# Mutating an antibody Fv against TusB

The target is sulfurtransferase complex subunit TusB from Gammaproteobacteria.

Target sequence: MMILHLINQSPFQNDNLNTCLRFIESPDSLLLIENGVYGALQKNPCCDLLQSLSKTTQIYALQPDVLARGIHEKLLPYVKQISYTDFVALSVSHHAVQSWL

Starting Fv, with heavy (HC) and light (LC) chains each numbered sequentially: VH: EVQLQESGPSLVKPSQTLSLTCSVTGDSRGSHEWSWIRKFPGNKLEYMGYIFISGSTDYHPSLKSRISITRDTSKNQHYLQLSSVTTEDTATYYCANNEGSYWGEGTLVTVSA VL: DIVLTQSPATLSVTPGDSVSLSCRASQSIKQYLHWYQQKSHESPRLLIKYADISMSGIPSRFSGSGSGTDFTLSINSVETEDFGMYFCQQTRSFPYTFGGGTKLEIK

This is the structural model for those sequences.
């Protein structure tokens, strides 16, 4: 079963991303949206876990949310920024979507 | 284990369209972006372009007028078409995922009269 | 287009030697630099991504370093299976480009 994991809250404010990273497994995908895009910053509380995950799993951030926060040049290099159209395609391609609230 | 395999003709005449298929076996569901790369005689590698799961593509500017990358997700296949080929298009063609962690074996295509 | 210049073009070494391969970019590519190995009659194999992240299953004798314009692939104690071509690739700016390669060969 292939799950698209959505994180919409900053890892600087709670443990949702950290918890997600402990449960996520291949072939799942991680998508950071809204304030969750702060989890893609080069210096963040989860960067070691994210680097480990990046070896086997695609990590995405929604580009409109990144641009709105002015951080597009400060992201971890292995995080791929994607469009709304790409987000829709990813959601359709996964069996389920798991929001981490 | 994920495996990619290129297939298609090894000899193409000038001005024809080069058509290649990349077949994917094994569990590749975590890969959402597929690329075509070619290696010319003399060990020069060229990234030709990619296709994302949304159908979005991006092509090398020098190939933009002649290249098409498409996919059939029900068959786990990706396709390269390169029109109006010349002898300069003789190369070994590879398909790969975007991260570059899976590559096909490569197929040599010779463009010759 | 961003040009990657690899040097030297050929390295002749004895197994057990330690070597460094250079890749220089024509403009800053931050950490968007990847290293591939290609042995005769094989497909490229990704060794290092994003300058210094080793792929799973890659021997620890391989390591990458650098950022901006100057990058290095280091191989500590070269083994006989390491001989072949090494390519760097940038993915900072499309079109993505490769370096011309370094041939690592037995002395």
């Amino acid at each position: 079963m292939m799950i698209l994991h959505l994180i919409n809250q900053s890892p600087f404010q709670n443990d949702n991303l950290n918890t997600c990273l402990r449960f996520i497994e291949s072939p799942d995908s991680l998508l950071l949206i809204e304030n969750g895009v702060y989890g893609a910053l080069q210096k963040n509380p989860c960067c070691d876990l994210l680097q480990s995950l990046s070896k086997t799993t695609q990590i995405y951030a929604l580009q409109p949310d990144v641009l709105a926060r002015g951080i597009h040049e400060k992201l971890l290099p292995y995080v791929k920024q994607i469009s709304y159209t790409d987000f829709v395609a990813l959601s359709v391609s996964h069996h389920a979507v798991q929001s981490w609230l | 284990e994920v495996q990619l395999q290129e297939s298609g003709p090894s000899l193409v005449k000038p001005s024809q369209t080069l058509s290649l298929t990349c077949s994917v076996t094994g569990d590749s569901r975590g890969s959402h972006e597929w690329s075509w790369i070619r290696k010319f005689p003399g060990n020069k590698l060229e990234y030709m372009g990619y296709i994302f799961i949304s159908g979005s593509t991006d092509y090398h500017p020098s190939l933009k007028s002649r290249i098409s990358i498409t996919r059939d997700t029900s068959k786990n296949q990706h396709y390269l078409q390169l029109s109006s080929v010349t002898t300069e298009d003789t190369a070994t063609y590879y398909c790969a995922n975007n991260e570059g962690s899976y590559w096909g074996e490569g197929t040599l295509v010779t463009v010759s009269a | 287009d961003i040009v990657l210049t690899q040097s030297p073009a050929t390295l002749s070494v004895t197994p057990g030697d330690s070597v460094s391969l250079s890749c220089r970019a024509s403009q800053s590519i931050k950490q968007y630099l990847h290293w591939y190995q290609q042995k005769s009659h094989e497909s490229p194999r990704l060794l290092i991504k994003y300058a210094d992240i080793s792929m799973s299953g890659i021997p620890s004798r391989f390591s990458g370093s650098g950022s901006g314009t100057d990058f290095t692939l280091s191989i500590n104690s070269v083994e006989t299976e390491d001989f072949g071509m090494y390519f760097c690739q940038q993915t900072r700016s499309f079109p993505y480009t490769f370096g011309g390669g370094t041939k690592l060969e037995i002395k």

All structures and outcomes here are model predictions, and none comes from an experiment.

## CDR-L2 and CDR-H1

Trial 1 is LC Y50->K, for which the model predicts greatly impaired binding. The tyrosine rests against target P77 and Y78, whereas the lysine variant cannot be placed reliably on TusB. A flexible, charged side chain probably makes a poor partner for these two rings. The starting design remains the template, the best design so far and the basis for the next trial.

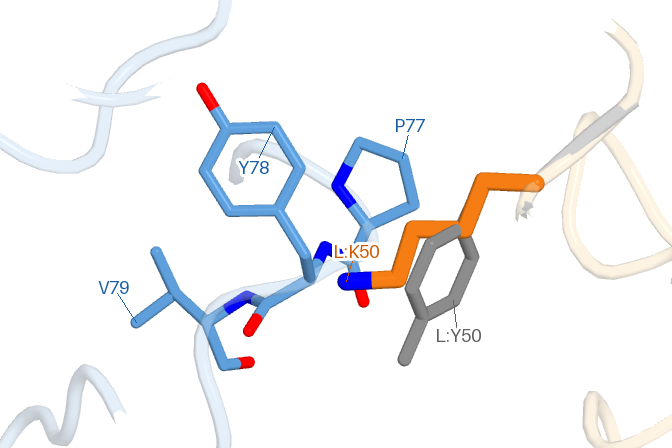
LC Y50->K on the template's pose near target P77, Y78 and V79, with the old side chain gray, the new one orange and target residues blue. Each close-up shows one of several predicted models, with close polar atoms joined by dashes; only those that persist from model to model count as bonds in the text.

In trial 2, with HC G30->L, the Fv is predicted to bind much like the template. Neither residue makes a lasting contact with TusB, so the added nonpolar surface apparently goes unused. The glycine stays.

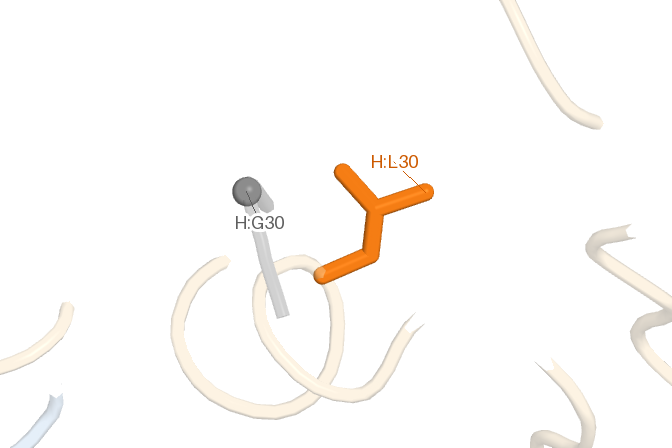
HC G30->L, with the template laid onto the new pose and no target residue near enough to draw.

## CDR-H2

In trial 3, the HC I53->M variant, modelled recognition of TusB is far poorer. Isoleucine lies against A89 in a target helix, and with methionine the model finds no convincing complex. The site may need the compact, branched shape of isoleucine, which is kept.

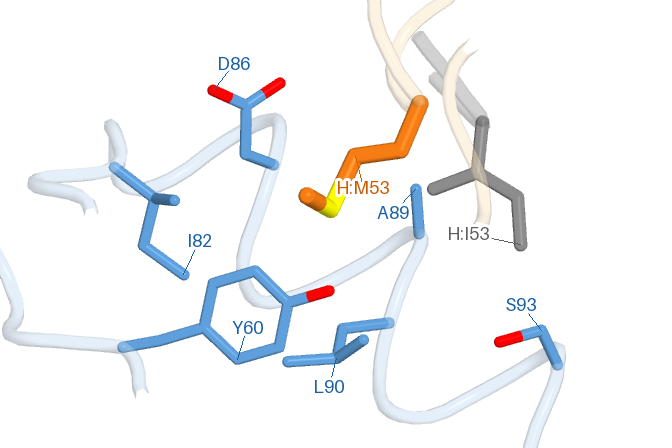
HC I53->M among target Y60, I82, D86, A89, L90 and S93.

Trial 4, HC F52->I, is expected to weaken binding severely. Phenylalanine sits against target K80 and D86, while the variant has no dependable docking. Isoleucine is also hydrophobic, but probably cannot replace the broad, flat face of a ring. The template stands.

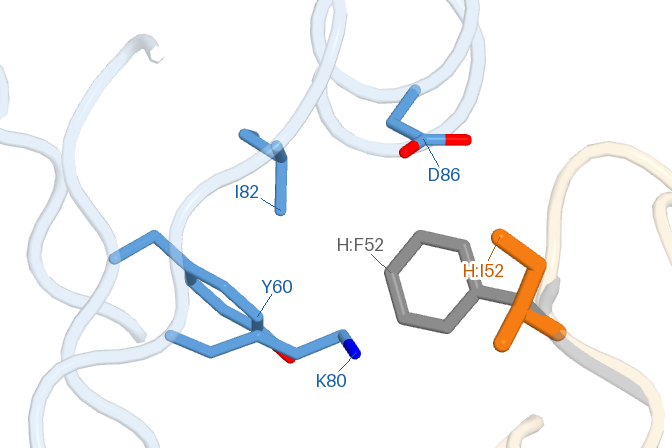
HC F52->I on the template's pose, with target Y60, K80, I82 and D86.

## The light chain at target P77 and Y78

Trial 5 pairs LC Y32->H with LC Y50->W, and the computed call is improved binding. Both positions keep their partners: target P77 for LC 32, and P77 and Y78 for LC 50. Elsewhere, HC H32 gains contact with target Q58 and a hydrogen bond to Y60, and HC F52 reaches target L90. LC K49 loses its hydrogen bond to the backbone of target S54.

The benefit may come from a small resettling of the whole Fv, though this trial cannot assign it to either mutation. Both enter the template.

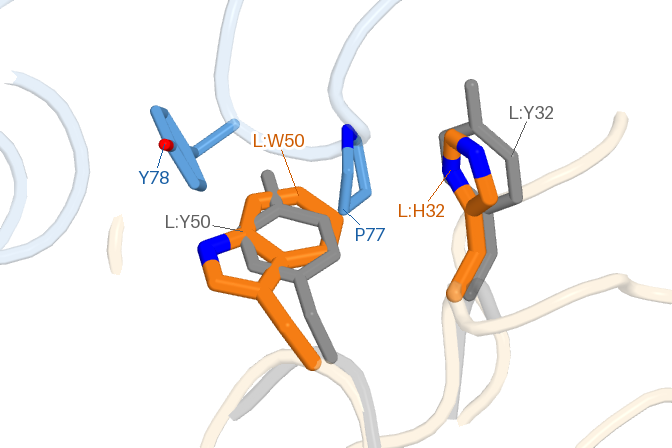
LC Y32->H and LC Y50->W beside target P77 and Y78.

## Around target Q58 and Y60

For trial 6, HC E99->F in CDR-H3, the model predicts improved binding. Glutamate touches and hydrogen-bonds to target Q58. Phenylalanine gives up that bond and lies against both Q58 and K80. HC F52 trades target L90 for I82, and HC I53 picks up L90. Meanwhile, HC R29 leaves target M2, and HC E33 loses its salt bridge to target K80.

Glutamine and lysine have hydrocarbon stems beneath their polar tips, and covering these with a ring may outweigh the lost polar bonds. The mutation is carried forward.

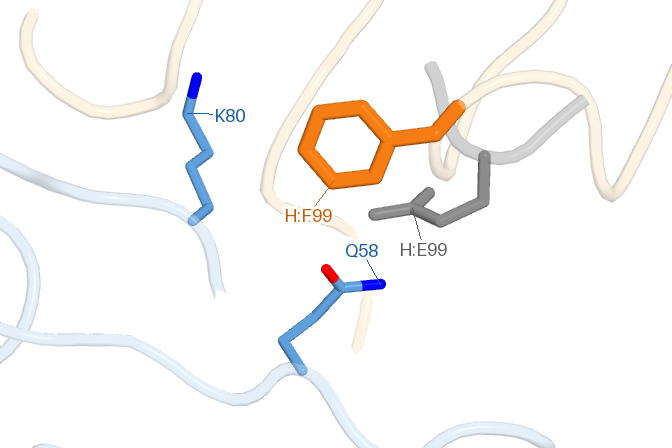
HC E99->F with target Q58 and K80.

Trial 7 combines HC H32->L and LC W50->I, and this Fv is predicted to bind far more loosely. In the template, the histidine touches target Q58, Y60 and L90 and hydrogen-bonds to Y60, while the tryptophan covers target P77 and Y78. The variant yields no trustworthy pose. Losing both rings and the hydrogen bond is a plausible cause, but the two effects cannot be separated. Neither mutation is kept.

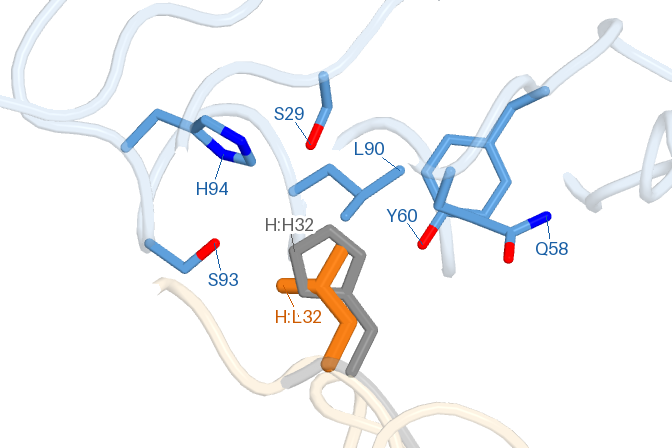
HC H32->L among target S29, Q58, Y60, L90, S93 and H94.

In trial 8, the HC G30->Y variant, predicted recognition is poorer. Glycine only grazes target P27 and Q58. Tyrosine settles on P27, but HC R29 loses its own contact there, and HC F99 leaves target K80 as the HC E33 salt bridge returns. Since leucine is tolerated in the starting design, the trouble may be that this rigid ring displaces its neighbours. Glycine stays.

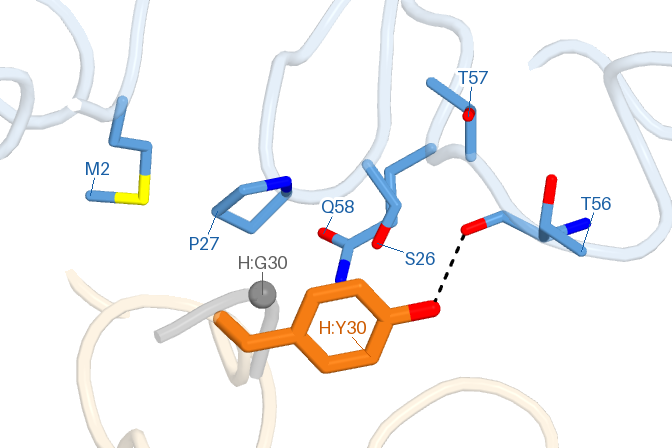
HC G30->Y near target M2, P27, T56 and Q58.

Trial 9, HC G30->A with HC H32->F, is expected to weaken binding greatly. Alanine reaches target M2, but phenylalanine merely brushes Y60, without the histidine's hydrogen bond or its contacts with target Q58 and L90. These losses point toward HC 32, although the alanine may contribute. The template is unchanged.

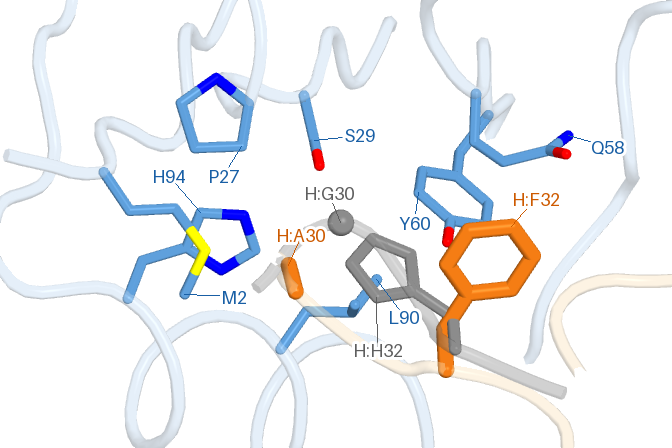
HC G30->A and HC H32->F near target M2, P27, Q58, Y60 and L90.

For trial 10, HC F52->M, the computed call is much weaker binding. Phenylalanine spans target Y60, K80, I82 and D86, of which methionine retains only K80. A slender, flexible chain seems unable to cover the same surface, and phenylalanine remains.

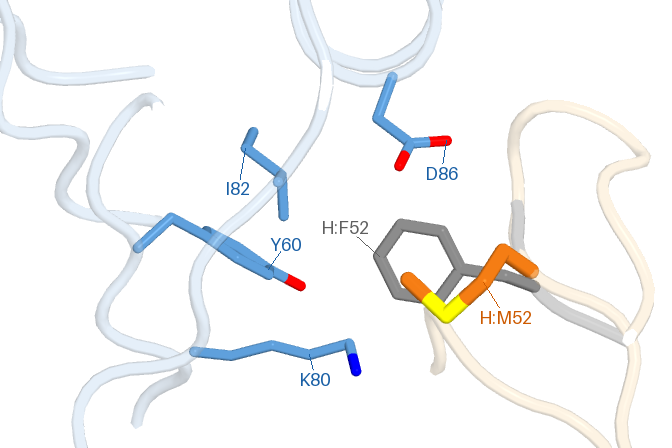
HC F52->M with target Y60, K80, I82 and D86.

## CDR-L2 and CDR-L1

Trial 11 is the reversion LC W50->Y, and the model predicts improved binding. Either ring rests on target P77 and Y78, but with tyrosine, HC N98 gains a hydrogen bond to target Q58. The smaller ring may let the Fv sit more favorably, and it joins the template. This hints that LC H32 supplies the benefit in trial 5, although the arrival of HC F99 clouds the comparison.

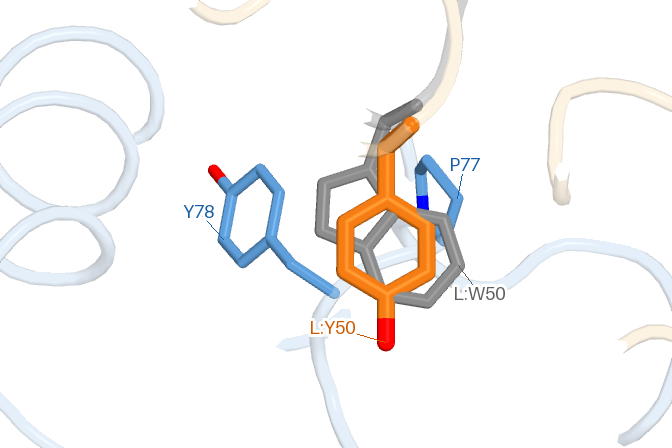
LC W50->Y against target P77 and Y78.

With LC S54->E, in trial 12, the Fv is predicted to bind about as well as the template. Glutamate could in principle pair with target K55, but like serine it only skims that residue. Opposite charges near each other do not guarantee a salt bridge. Serine is retained.

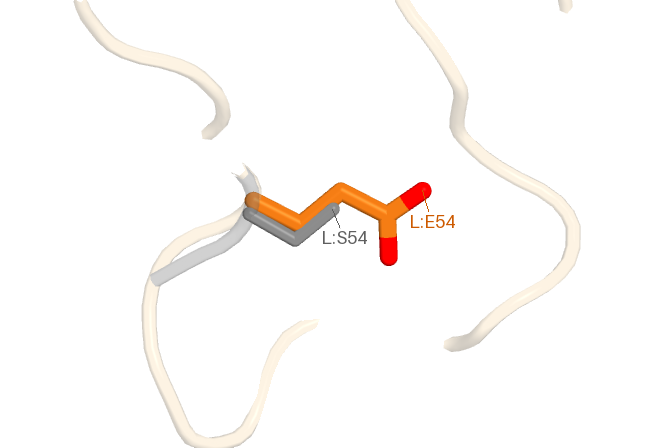
LC S54->E, with no target residue close enough to show.

In trial 13, the variant with LC K30->R and LC Y50->S, modelled recognition is essentially intact. Arginine keeps the lysine's hydrogen bond to the backbone of target E73, but simple packing replaces the salt bridge. Serine touches target P77 and loses Y78, while LC K49 comes to rest against target S54.

A ring at LC 50 thus appears dispensable in this pairing, though gains and losses could be cancelling. Neither mutation is adopted.

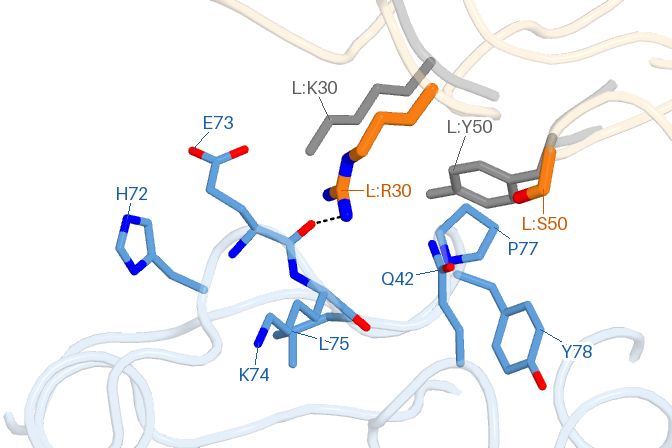
LC K30->R and LC Y50->S near target H72, E73, K74, P77 and Y78.

## The surfaces at target I82 and P77

Trial 14, HC F52->W, is expected to weaken binding sharply. Tryptophan keeps the contacts with target Y60, I82 and D86 and adds K80, and HC R29 regains target M2. However, HC S54 loses target T85, and the bond from HC N98 to target Q58 disappears. The larger ring may push nearby loops out of position, so phenylalanine stays.

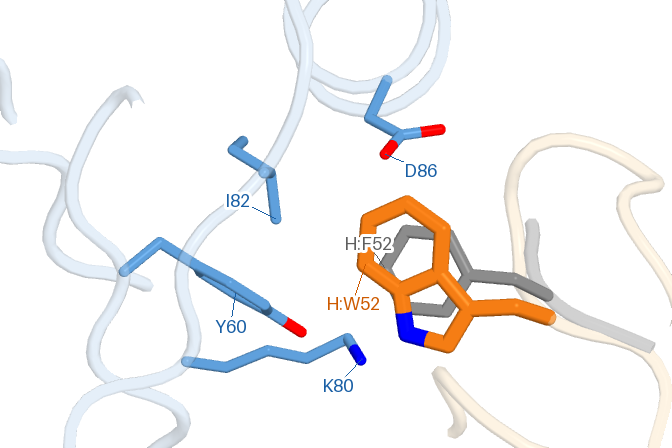
HC F52->W among target Y60, K80, I82 and D86.

For trial 15, LC Y50->I, the computed call is weaker binding. Both residues touch target P77 and Y78, so the contacts do not explain the difference. A branched side chain may simply fit these rings less well. Tyrosine is kept.

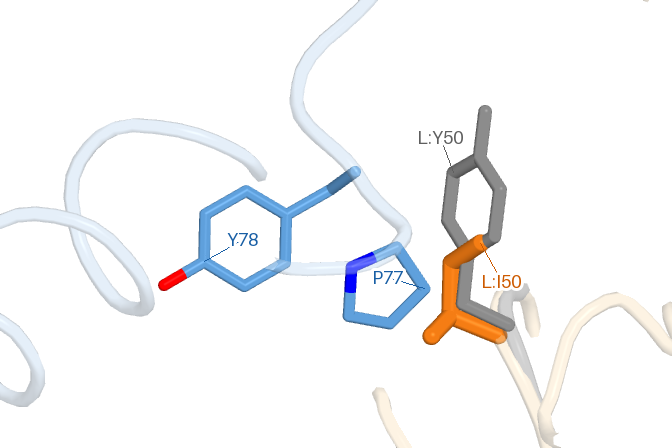
LC Y50->I beside target P77 and Y78.

## The whole interface

The best design is the template from trial 11, which differs from the start by HC E99->F and LC Y32->H. It is predicted to bind far better than the starting Fv, and its interface is modelled with confidence.

Final sequences: VH: EVQLQESGPSLVKPSQTLSLTCSVTGDSRGSHEWSWIRKFPGNKLEYMGYIFISGSTDYHPSLKSRISITRDTSKNQHYLQLSSVTTEDTATYYCANNFGSYWGEGTLVTVSA VL: DIVLTQSPATLSVTPGDSVSLSCRASQSIKQHLHWYQQKSHESPRLLIKYADISMSGIPSRFSGSGSGTDFTLSINSVETEDFGMYFCQQTRSFPYTFGGGTKLEIK

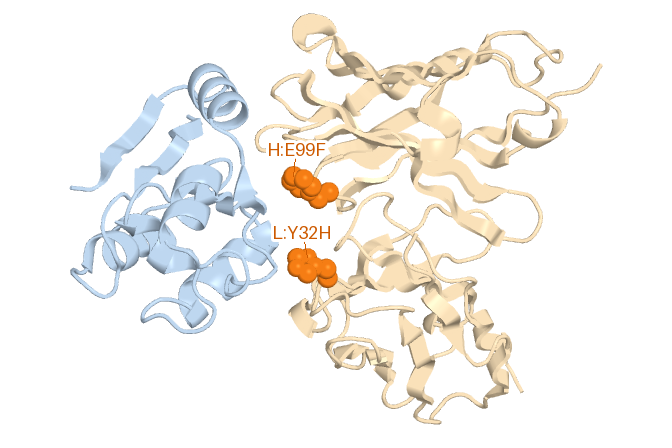
The final complex, with TusB pale blue, the Fv pale orange and side chains that differ from the start as orange spheres.

## What TusB wants from a binder

On the heavy chain, the predictions favor closely matched shapes: phenylalanine at HC 52 against target Y60, I82 and D86, isoleucine at HC 53 against L90, and phenylalanine at HC 99 across Q58 and K80. Histidine at HC 32 offers both a ring and a hydrogen bond to target Y60, though it is only replaced in paired mutations. HC S54 and HC N98 add modelled hydrogen bonds to target D86 and Q58, respectively.

On the light chain, the predictions favor histidine at LC 32 on target P77, together with tyrosine at LC 50 on P77 and Y78. The positive charges of LC K30 and LC R92 pair with target E73.

The predictions argue against isoleucine, methionine or tryptophan at HC 52, methionine at HC 53, tyrosine at HC 30, and lysine or isoleucine at LC 50. They show no clear gain from leucine at HC 30 or glutamate at LC 54, both on the fringe of the interface.